The target was a DUF1722 domain-containing protein from Enterococcus.

Target sequence: MPVDESLKVFQLSWAYHKYWVMLHSQQAYEEIRHLAKGNKWNLEKQRRYEAILMECQQVRPTRGSIINTALHIWGYFKKEATIEEKKEFFALLEPQEIELNKVLDKLEKLSSKYKNRYLIDSKIFEKNSR

Starting minibinder sequence: QEFTPAEQQMRAFFASLLRRYRKSFTPEELAALRAAYNSGDEAAFRAALGKIAKILMAKYGPEIQKALNDDDDDSQ

Predicted structure:
């Protein structure tokens, strides 16, 4: 695969995976951002990126990672969301044991309602990815 | 035919691109892309993935790159 095609594949893959990675590992998220900042995409970066994705699969979300990720996605809606939507969303984050599926289903519905193209088909909202 | 975990991730990603961007491809293109996906030939799969990326980034590249940068303003 030519290097310029490999970079394009990476950018599409990263856009799809970004919030799923953040949910599983902030460290992985930051490491991939570091890889992406370099201008010379190459086979070593591609291999490292793919390895990070595999490692993420093995890391379980924590209460803190769920809240952090949910708030980042919520940021897309904070100016447009109604008072009731805000109250409902933050209530889902109050429990000591957060029901991740309910949080993600709420955020997915907001993404569809407010037509956020970047979020609508993100990996984080696929039911078999959580 | 067994795929490594890394190959399985790439195959899931490929499928997601076809689902998300189905209307960006002709029926003939979709048929060829699915044939490459189902062939089990890694070279054909990666060539198809490269073609998908070229087409999609030509059409949506600026939008995708802007979305990737939007989280740099992380003020919570």
């Amino acid at each position: 695969m030519p290097v310029d095609e490999s970079l394009k594949v990476f950018q599409l893959s990263w856009a799809y995976h970004k919030y799923w990675v953040m949910l599983h590992s902030q460290q992985a998220y930051e490491e991939i951002r570091h890889l992406a900042k370099g201008n010379k995409w190459n086979l070593e970066k591609q291999r490292r990126y793919e390895a990070i994705l595999m490692e993420c699969q093995q890391v379980r979300p924590t209460r803190g990672s769920i809240i952090n990720t949910a708030l980042h996605i919520w940021g897309y809606f904070k100016k447009e969301a109604t008072i009731e939507e805000k109250k409902e969303f933050f209530a889902l984050l109050e429990p000591q044991e957060i029901e991740l599926n309910k949080v993600l289903d709420k955020l997915e519905k907001l993404s569809s309602k407010y037509k956020n193209r970047y979020l609508i088909d993100s990996k984080i909202f696929e039911k078999n990815s959580r | 035919q067994e795929f490594t975990p890394a190959e399985q991730q790439m195959r899931a990603f490929f499928a997601s691109l076809l689902r998300r961007y189905r209307k960006s491809f002709t029926p003939e293109e979709l048929a060829a892309l699915r044939a490459a996906y189902n062939s089990g030939d890694e070279a054909a799969f990666r060539a198809a993935l490269g073609k998908i990326a070229k087409i999609l980034m030509a059409k949506y590249g600026p939008e995708i790159q802007k979305a990737l940068n939007d989280d740099d303003d992380d003020s919570q």

All structures and effects described here were computer predictions, with no laboratory measurement behind them.

## Design 1

Phe13Leu + Ala53Lys + Lys54Tyr + Gln76Glu ranked far worse than the starting sequence, which remained the parent. No reliable binding arrangement emerged. In the parent, binder Phe13 in helix 1 lay against target Leu12, Ser13, Tyr16 and His17, and Ala53 in helix 3 against target Lys8 and Val9. Shrinking the first or putting a long, charged side chain at the second could have spoiled the fit.

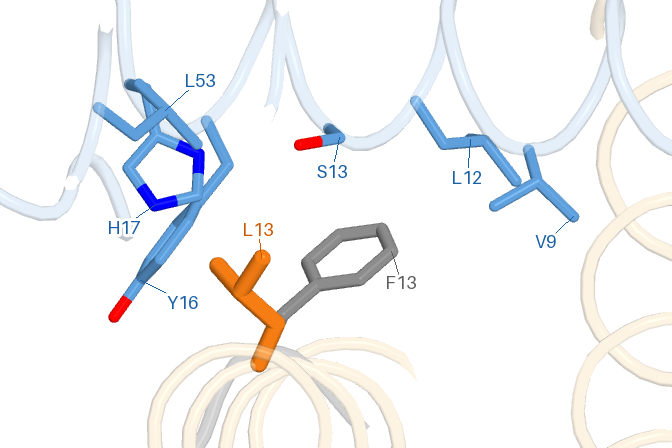
Phe13Leu, overlaid on the parent's pose near target Leu12, Tyr16 and His17, with the old side chain gray, the new one orange and target residues blue. Dashes in these pictures mark polar contacts in a single prediction; the description keeps to bonds found in a majority of the models.

## Design 2

Met10His + Gly50Arg + Ala53Asp + Ile64Arg was expected to be a much weaker binder and was dropped. Again the binder could not be placed with confidence. Its Gly50, Ala53 and Ile64 had faced a target stretch containing Val9 and Leu12, and charges may have been poorly accommodated beside these nonpolar side chains.

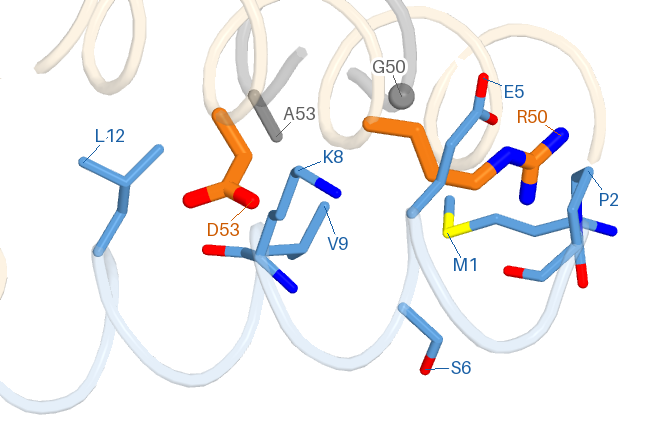
Ala53Asp and Gly50Arg, overlaid on the parent's pose near target Glu5, Lys8 and Val9.

## Design 3

Leu17Gly + Ala67Leu left the predicted affinity about the same, and the parent sequence stayed. Binder Leu17 had only grazed target Leu12. At binder position 67, leucine kept the contact with target Tyr118 and the backbone hydrogen bond to Lys18 while also reaching Ala15 and Tyr19. The extra packing brought no net benefit.

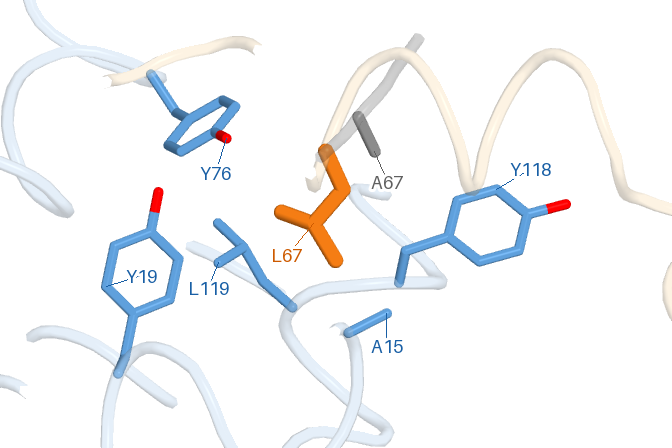
Ala67Leu near target Ala15, Tyr19 and Tyr118.

## Design 4

For Leu49Lys + Leu68Ala, the predicted effect was strongly negative, so neither was kept. Binder Leu49 had rested on target Val9, which lysine scarcely reached. Binder Leu68 had covered target Gln11, Trp14 and Ala15, whereas alanine met Trp14 only through a backbone hydrogen bond. Both replacements removed hydrophobic packing from helix 3, a plausible cause of the decline.

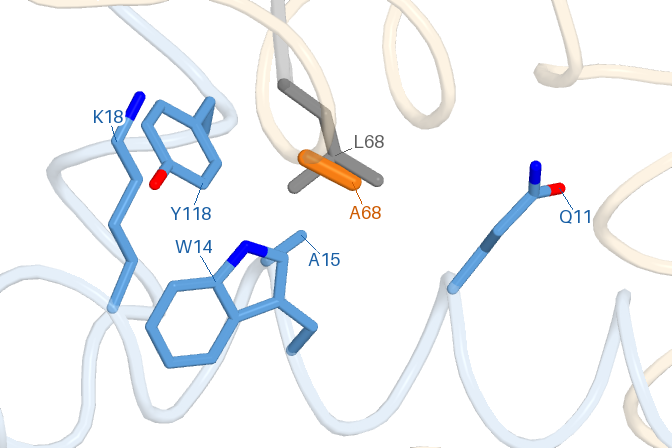
Leu68Ala near target Gln11, Trp14 and Ala15.

## Design 5

Ala53Met + Leu68Met ranked far worse and was discarded. With no dependable model of the complex, the cause was uncertain. Methionine resembles leucine in size but is much longer than alanine, so crowding of target Lys8 and Val9 by binder Met53 was one possibility.

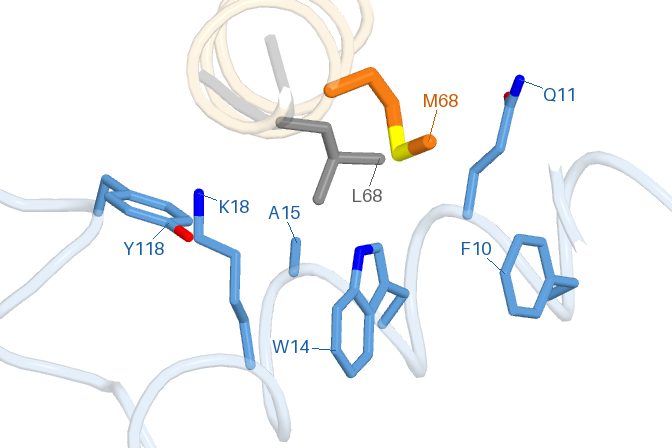
Leu68Met near target Gln11, Trp14 and Ala15.

## Design 6

With Ala6Val + Lys54Ala, the modelled interaction was essentially unchanged, as was the parent sequence. Binder Val6 reached target Met54 more fully than alanine had. Binder position 54 only brushed target Glu5 and Lys8 with either side chain, suggesting that the lysine had contributed little.

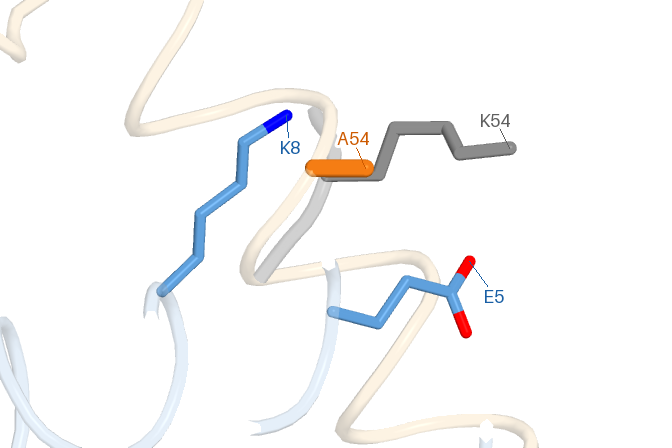
Lys54Ala near target Glu5 and Lys8.

## Design 7

Ala12Glu + Leu68Ile was expected to enhance affinity and became the parent sequence. Binder Ala12 in helix 1 had made no lasting contact, but glutamate formed a salt bridge with target Lys123, despite the like charge of target Glu126 nearby. Binder Ile68 preserved the packing on target Gln11, Trp14 and Ala15 and added a backbone hydrogen bond to Lys18. Binder Asp70 also engaged target Tyr76. Either replacement could have supplied the gain.

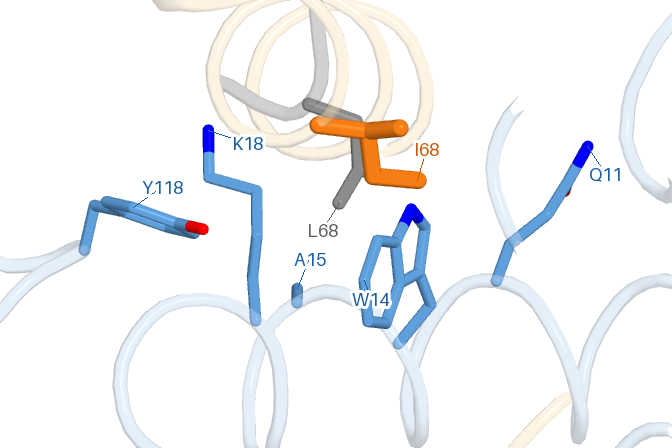
Leu68Ile near target Gln11, Trp14, Ala15 and Lys18.

## Design 8

Ile68Met + Asp71Pro ranked level with the parent sequence and was not adopted. Binder Met68 still lay on target Gln11 and Trp14, while Pro71, in the tail, gave up aspartate's salt bridge to target Lys18 and hydrogen bonds to Tyr19 and His72. Those polar contacts appeared dispensable. The tolerance of methionine here also pointed toward Ala53Met as the problem in Design 5.

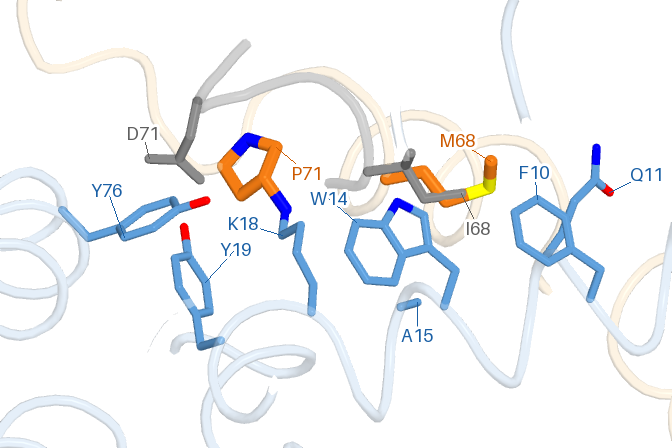
Ile68Met and Asp71Pro near target Trp14, Lys18 and Tyr19.

## Design 9

The predicted effect of Gln9Ile + Gln65Leu was positive, and both entered the parent sequence. Binder Gln9 in helix 1 had touched target Leu53, and isoleucine extended this packing to Met54 and Gln57. In helix 3, binder Leu65 exchanged a hydrogen bond to target Gln11 for packing against it. Burying more nonpolar surface probably helped, although the two contributions were not separated.

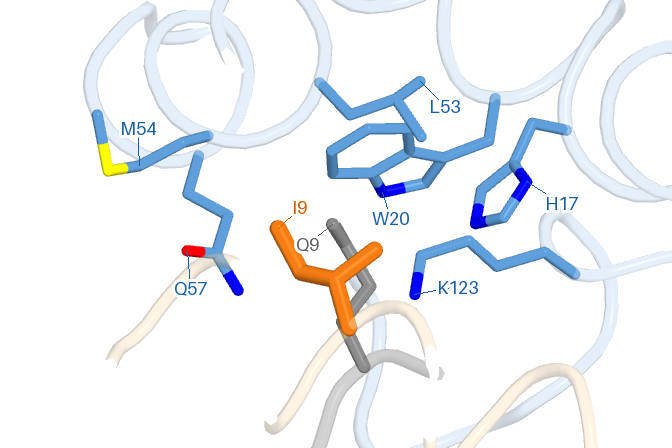
Gln9Ile near target Leu53, Met54 and Gln57.

## Design 10

Met10Leu + Leu49Pro was expected to reduce affinity and was set aside. Binder Leu10 lay against target Glu50 as methionine had, but Pro49 nearly lost touch with target Val9. Proline lacks the backbone hydrogen that bonds within a helix and may have distorted helix 3. The salt bridge from binder Glu12 to target Lys123 also disappeared.

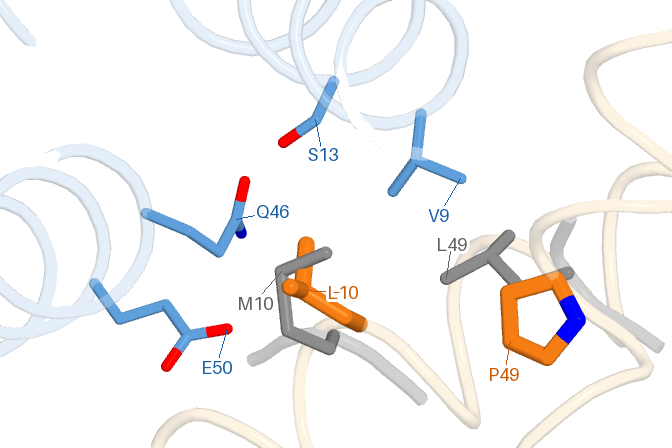
Met10Leu and Leu49Pro near target Val9 and Glu50.

## Design 11

Arg20Pro + Arg46Asn + Ala53Ile + Lys54Ala made the modelled interaction much weaker, and the parent sequence stood. Binder Pro20 touched target Tyr16 in place of Asp121, and Asn46 lost arginine's salt bridge to target Glu50. Binder Ile53 spread onto target Glu5 and Leu12, but the whole binder shifted, pulling Ile9 off target Leu53 and Met54. Bulk at position 53 or a helix-disrupting proline could have caused the move.

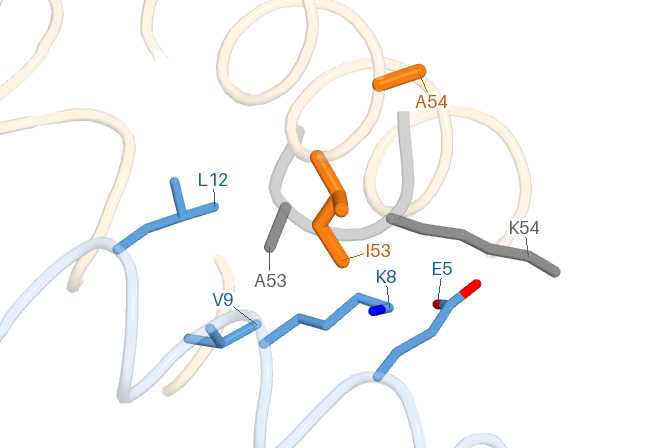
Ala53Ile and Lys54Ala near target Glu5, Lys8, Val9 and Leu12.

## Design 12

Met10Phe + Glu12Arg + Leu56Tyr + Asp70Glu ranked far worse and was not carried forward. Binder Arg12 placed a positive charge beside target Lys123, turning an attraction into a likely repulsion. Binder Phe10 added packing on target Tyr49, Tyr56 stayed on target Leu12, and Glu70 lost the hydrogen bond to target Tyr76. The charge reversal was the clearest suspect, though it was not tested alone.

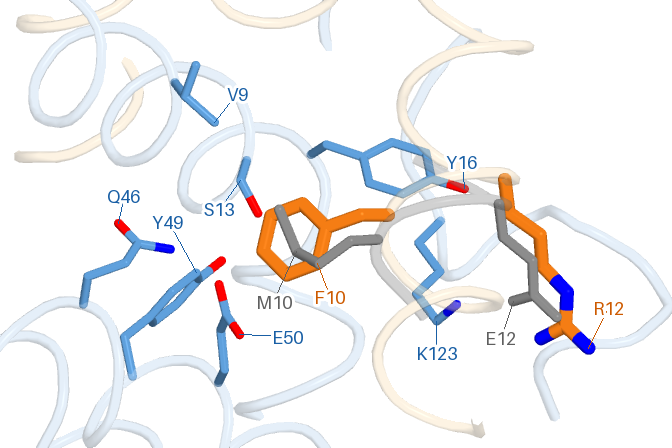
Met10Phe and Glu12Arg near target Tyr49, Glu50 and Lys123.

## Design 13

A much weaker binder was expected from Met10Glu + Phe13Tyr, and the pair was dropped. Binder Glu10 brought a negative charge up to target Glu50, where methionine had been neutral. Binder Tyr13 kept the ring's packing and hydrogen-bonded to the backbone of target Leu12 and Ser13. Charge repulsion, or the cost of burying a hydroxyl group, may have outweighed this bonding.

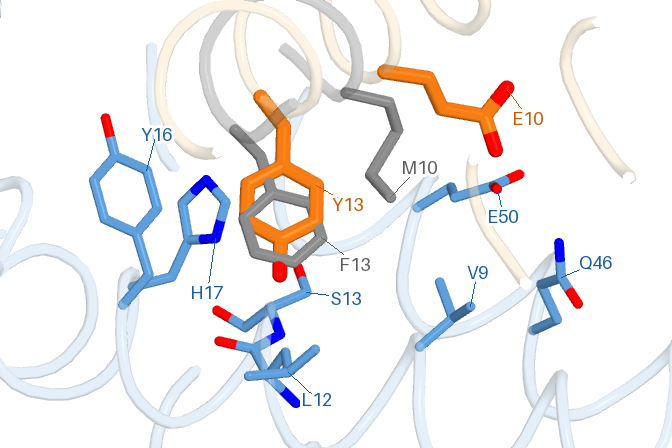
Phe13Tyr and Met10Glu near target Leu12, Ser13 and Glu50.

## Design 14

The predicted effect of Ile64Met + Asp70Ala was neutral, leaving the parent sequence in place. Binder Met64 remained on target Leu12 and traded Tyr118 for Ala15, a similar hydrophobic role. Binder Ala70 could not hydrogen-bond to target Tyr76, which suggested that this bond mattered little.

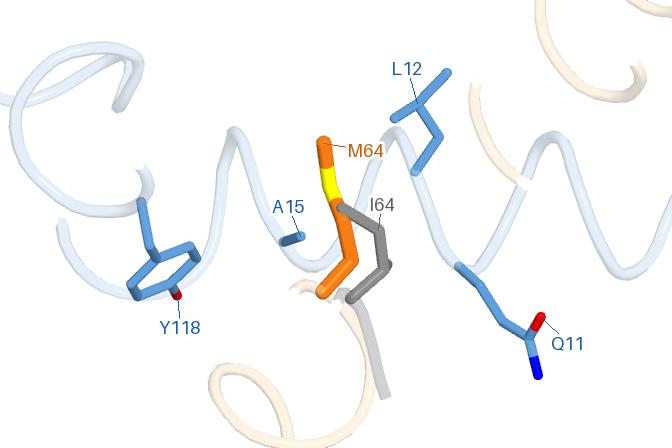
Ile64Met near target Leu12, Ala15 and Tyr118.

## Design 15

Met10Tyr + Met57Arg ranked worse and was not retained. Binder Tyr10 gained a hydrogen bond to target Glu50. In helix 3, binder Met57 had spanned target Lys8, Gln11 and Leu12, whereas arginine hydrogen-bonded to Gln11 and left Leu12. Losing that hydrophobic contact while placing a positive charge near Lys8 may have cost more than the new bonds returned.

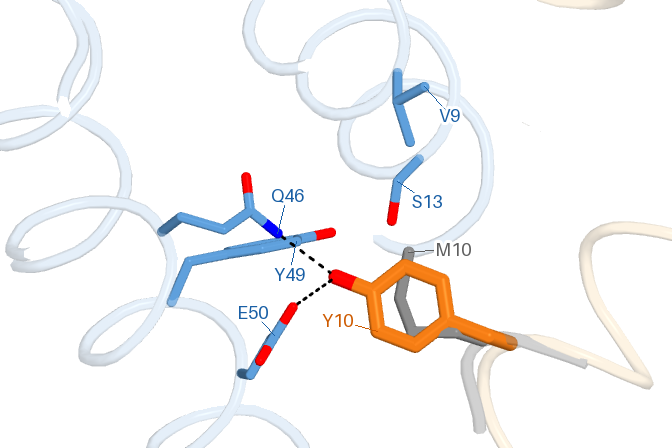
Met10Tyr near target Tyr49 and Glu50.

## Design 16

With Met10Thr + Lys54Gln + Met57Gln + Asp72Tyr, the modelled interaction got weaker, so the parent sequence was kept. Binder Gln54 and Gln57 hydrogen-bonded to target Glu5 and Lys8, respectively, but position 57 again lost target Leu12. Binder Thr10 hardly reached target Glu50, and Tyr72 swapped a salt bridge with target Arg33 for packing on Tyr76 and Tyr118. As in Design 15, polar contacts seemed a poor substitute for methionine's packing.

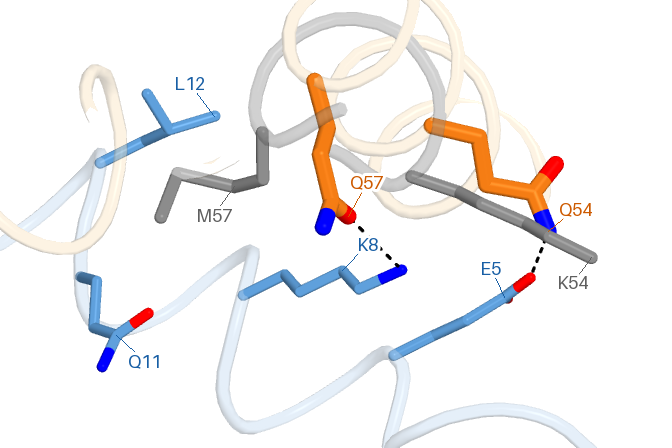
Met57Gln and Lys54Gln near target Glu5, Lys8 and Leu12.

## Design 17

Arg20Lys + Asp70Gly was expected to leave affinity unchanged and was not adopted. Binder Lys20 in helix 1 kept arginine's contact with target Asp121 and added a hydrogen bond to the backbone of Arg117 in the same loop. Binder Gly70 lost target Tyr76. Either both effects were small or they cancelled.

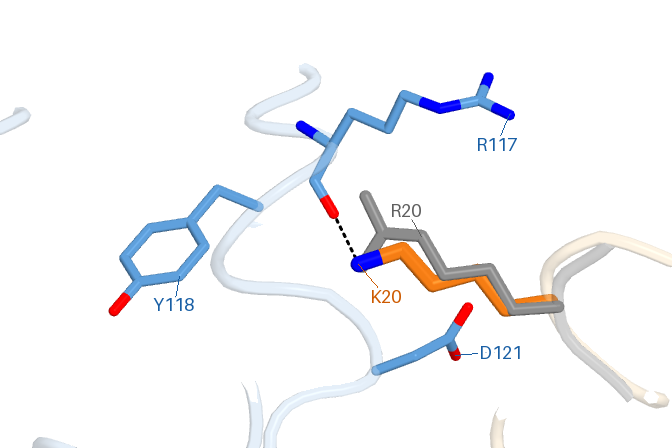
Arg20Lys near target Arg117 and Asp121.

## Design 18

Ala6Met + Ser16Ala + Arg20Lys + Leu33Phe was expected to be a stronger binder and became the parent sequence. Binder Met6 reached across target Glu50 and Met54, although binder Pro5 and Met10 lost their contacts there. Binder Lys20 hydrogen-bonded to the backbone of target Arg117, Tyr118 and Ile120, whose carbonyl oxygens suit an ammonium group. Binder Ala16 stayed on target Tyr16, and Phe33 in helix 2 lay outside the interface. Since Arg20Lys had brought no gain in Design 17, its companions probably mattered.

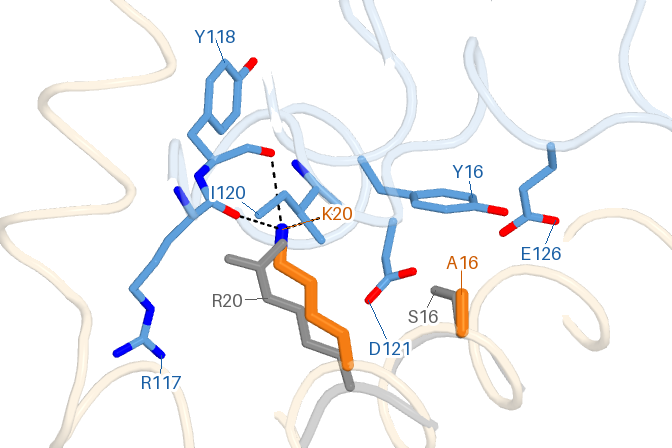
Arg20Lys and Ser16Ala near target Tyr16, Arg117, Tyr118 and Ile120.

## What the predictions favored

Design 18 was the best overall. It combined the replacements from Designs 7, 9 and 18, had a confidently modelled interface and ranked far better than the start.

Final sequence: QEFTPMEQIMREFFAALLRKYRKSFTPEELAAFRAAYNSGDEAAFRAALGKIAKILMAKYGPEILKAINDDDDDSQ

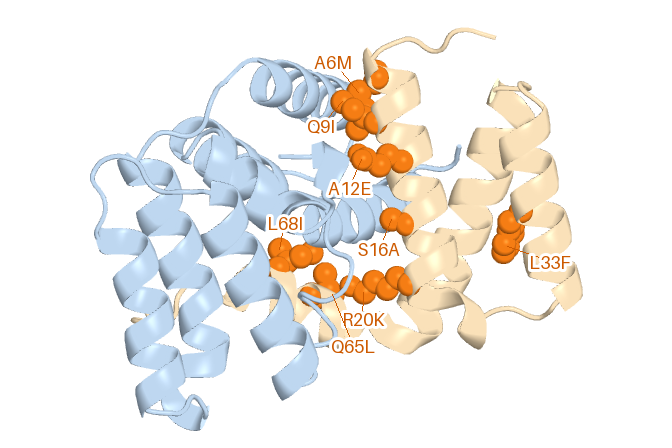
The final complex, with the target pale blue, the binder pale orange and side chains that differ from the start as orange spheres.

The predictions favored hydrophobic packing from two binder helices, though grouped replacements made each assignment an inference. In helix 1, Met6 and Ile9 covered the patch around target Met54, and Phe13 lay on target Leu12 and Tyr16. In helix 3, Leu49, Leu56, Met57, Ile64, Leu65 and Ile68 followed the target helix from Lys8 to Ala15, with a small alanine at position 53. Around this core, the favored polar residues were binder Glu12 opposite target Lys123 and binder Lys20 against the target's loop backbone. Binder Asp70 and Asp71 appeared replaceable.

The predictions argued against larger or charged side chains at binder position 53, polar ones at 49 and 57, proline within the contacting helices, and like charges facing target Lys123 or Glu50. Every design that replaced binder Met10 or Phe13 also ranked worse, so keeping both was the safer choice.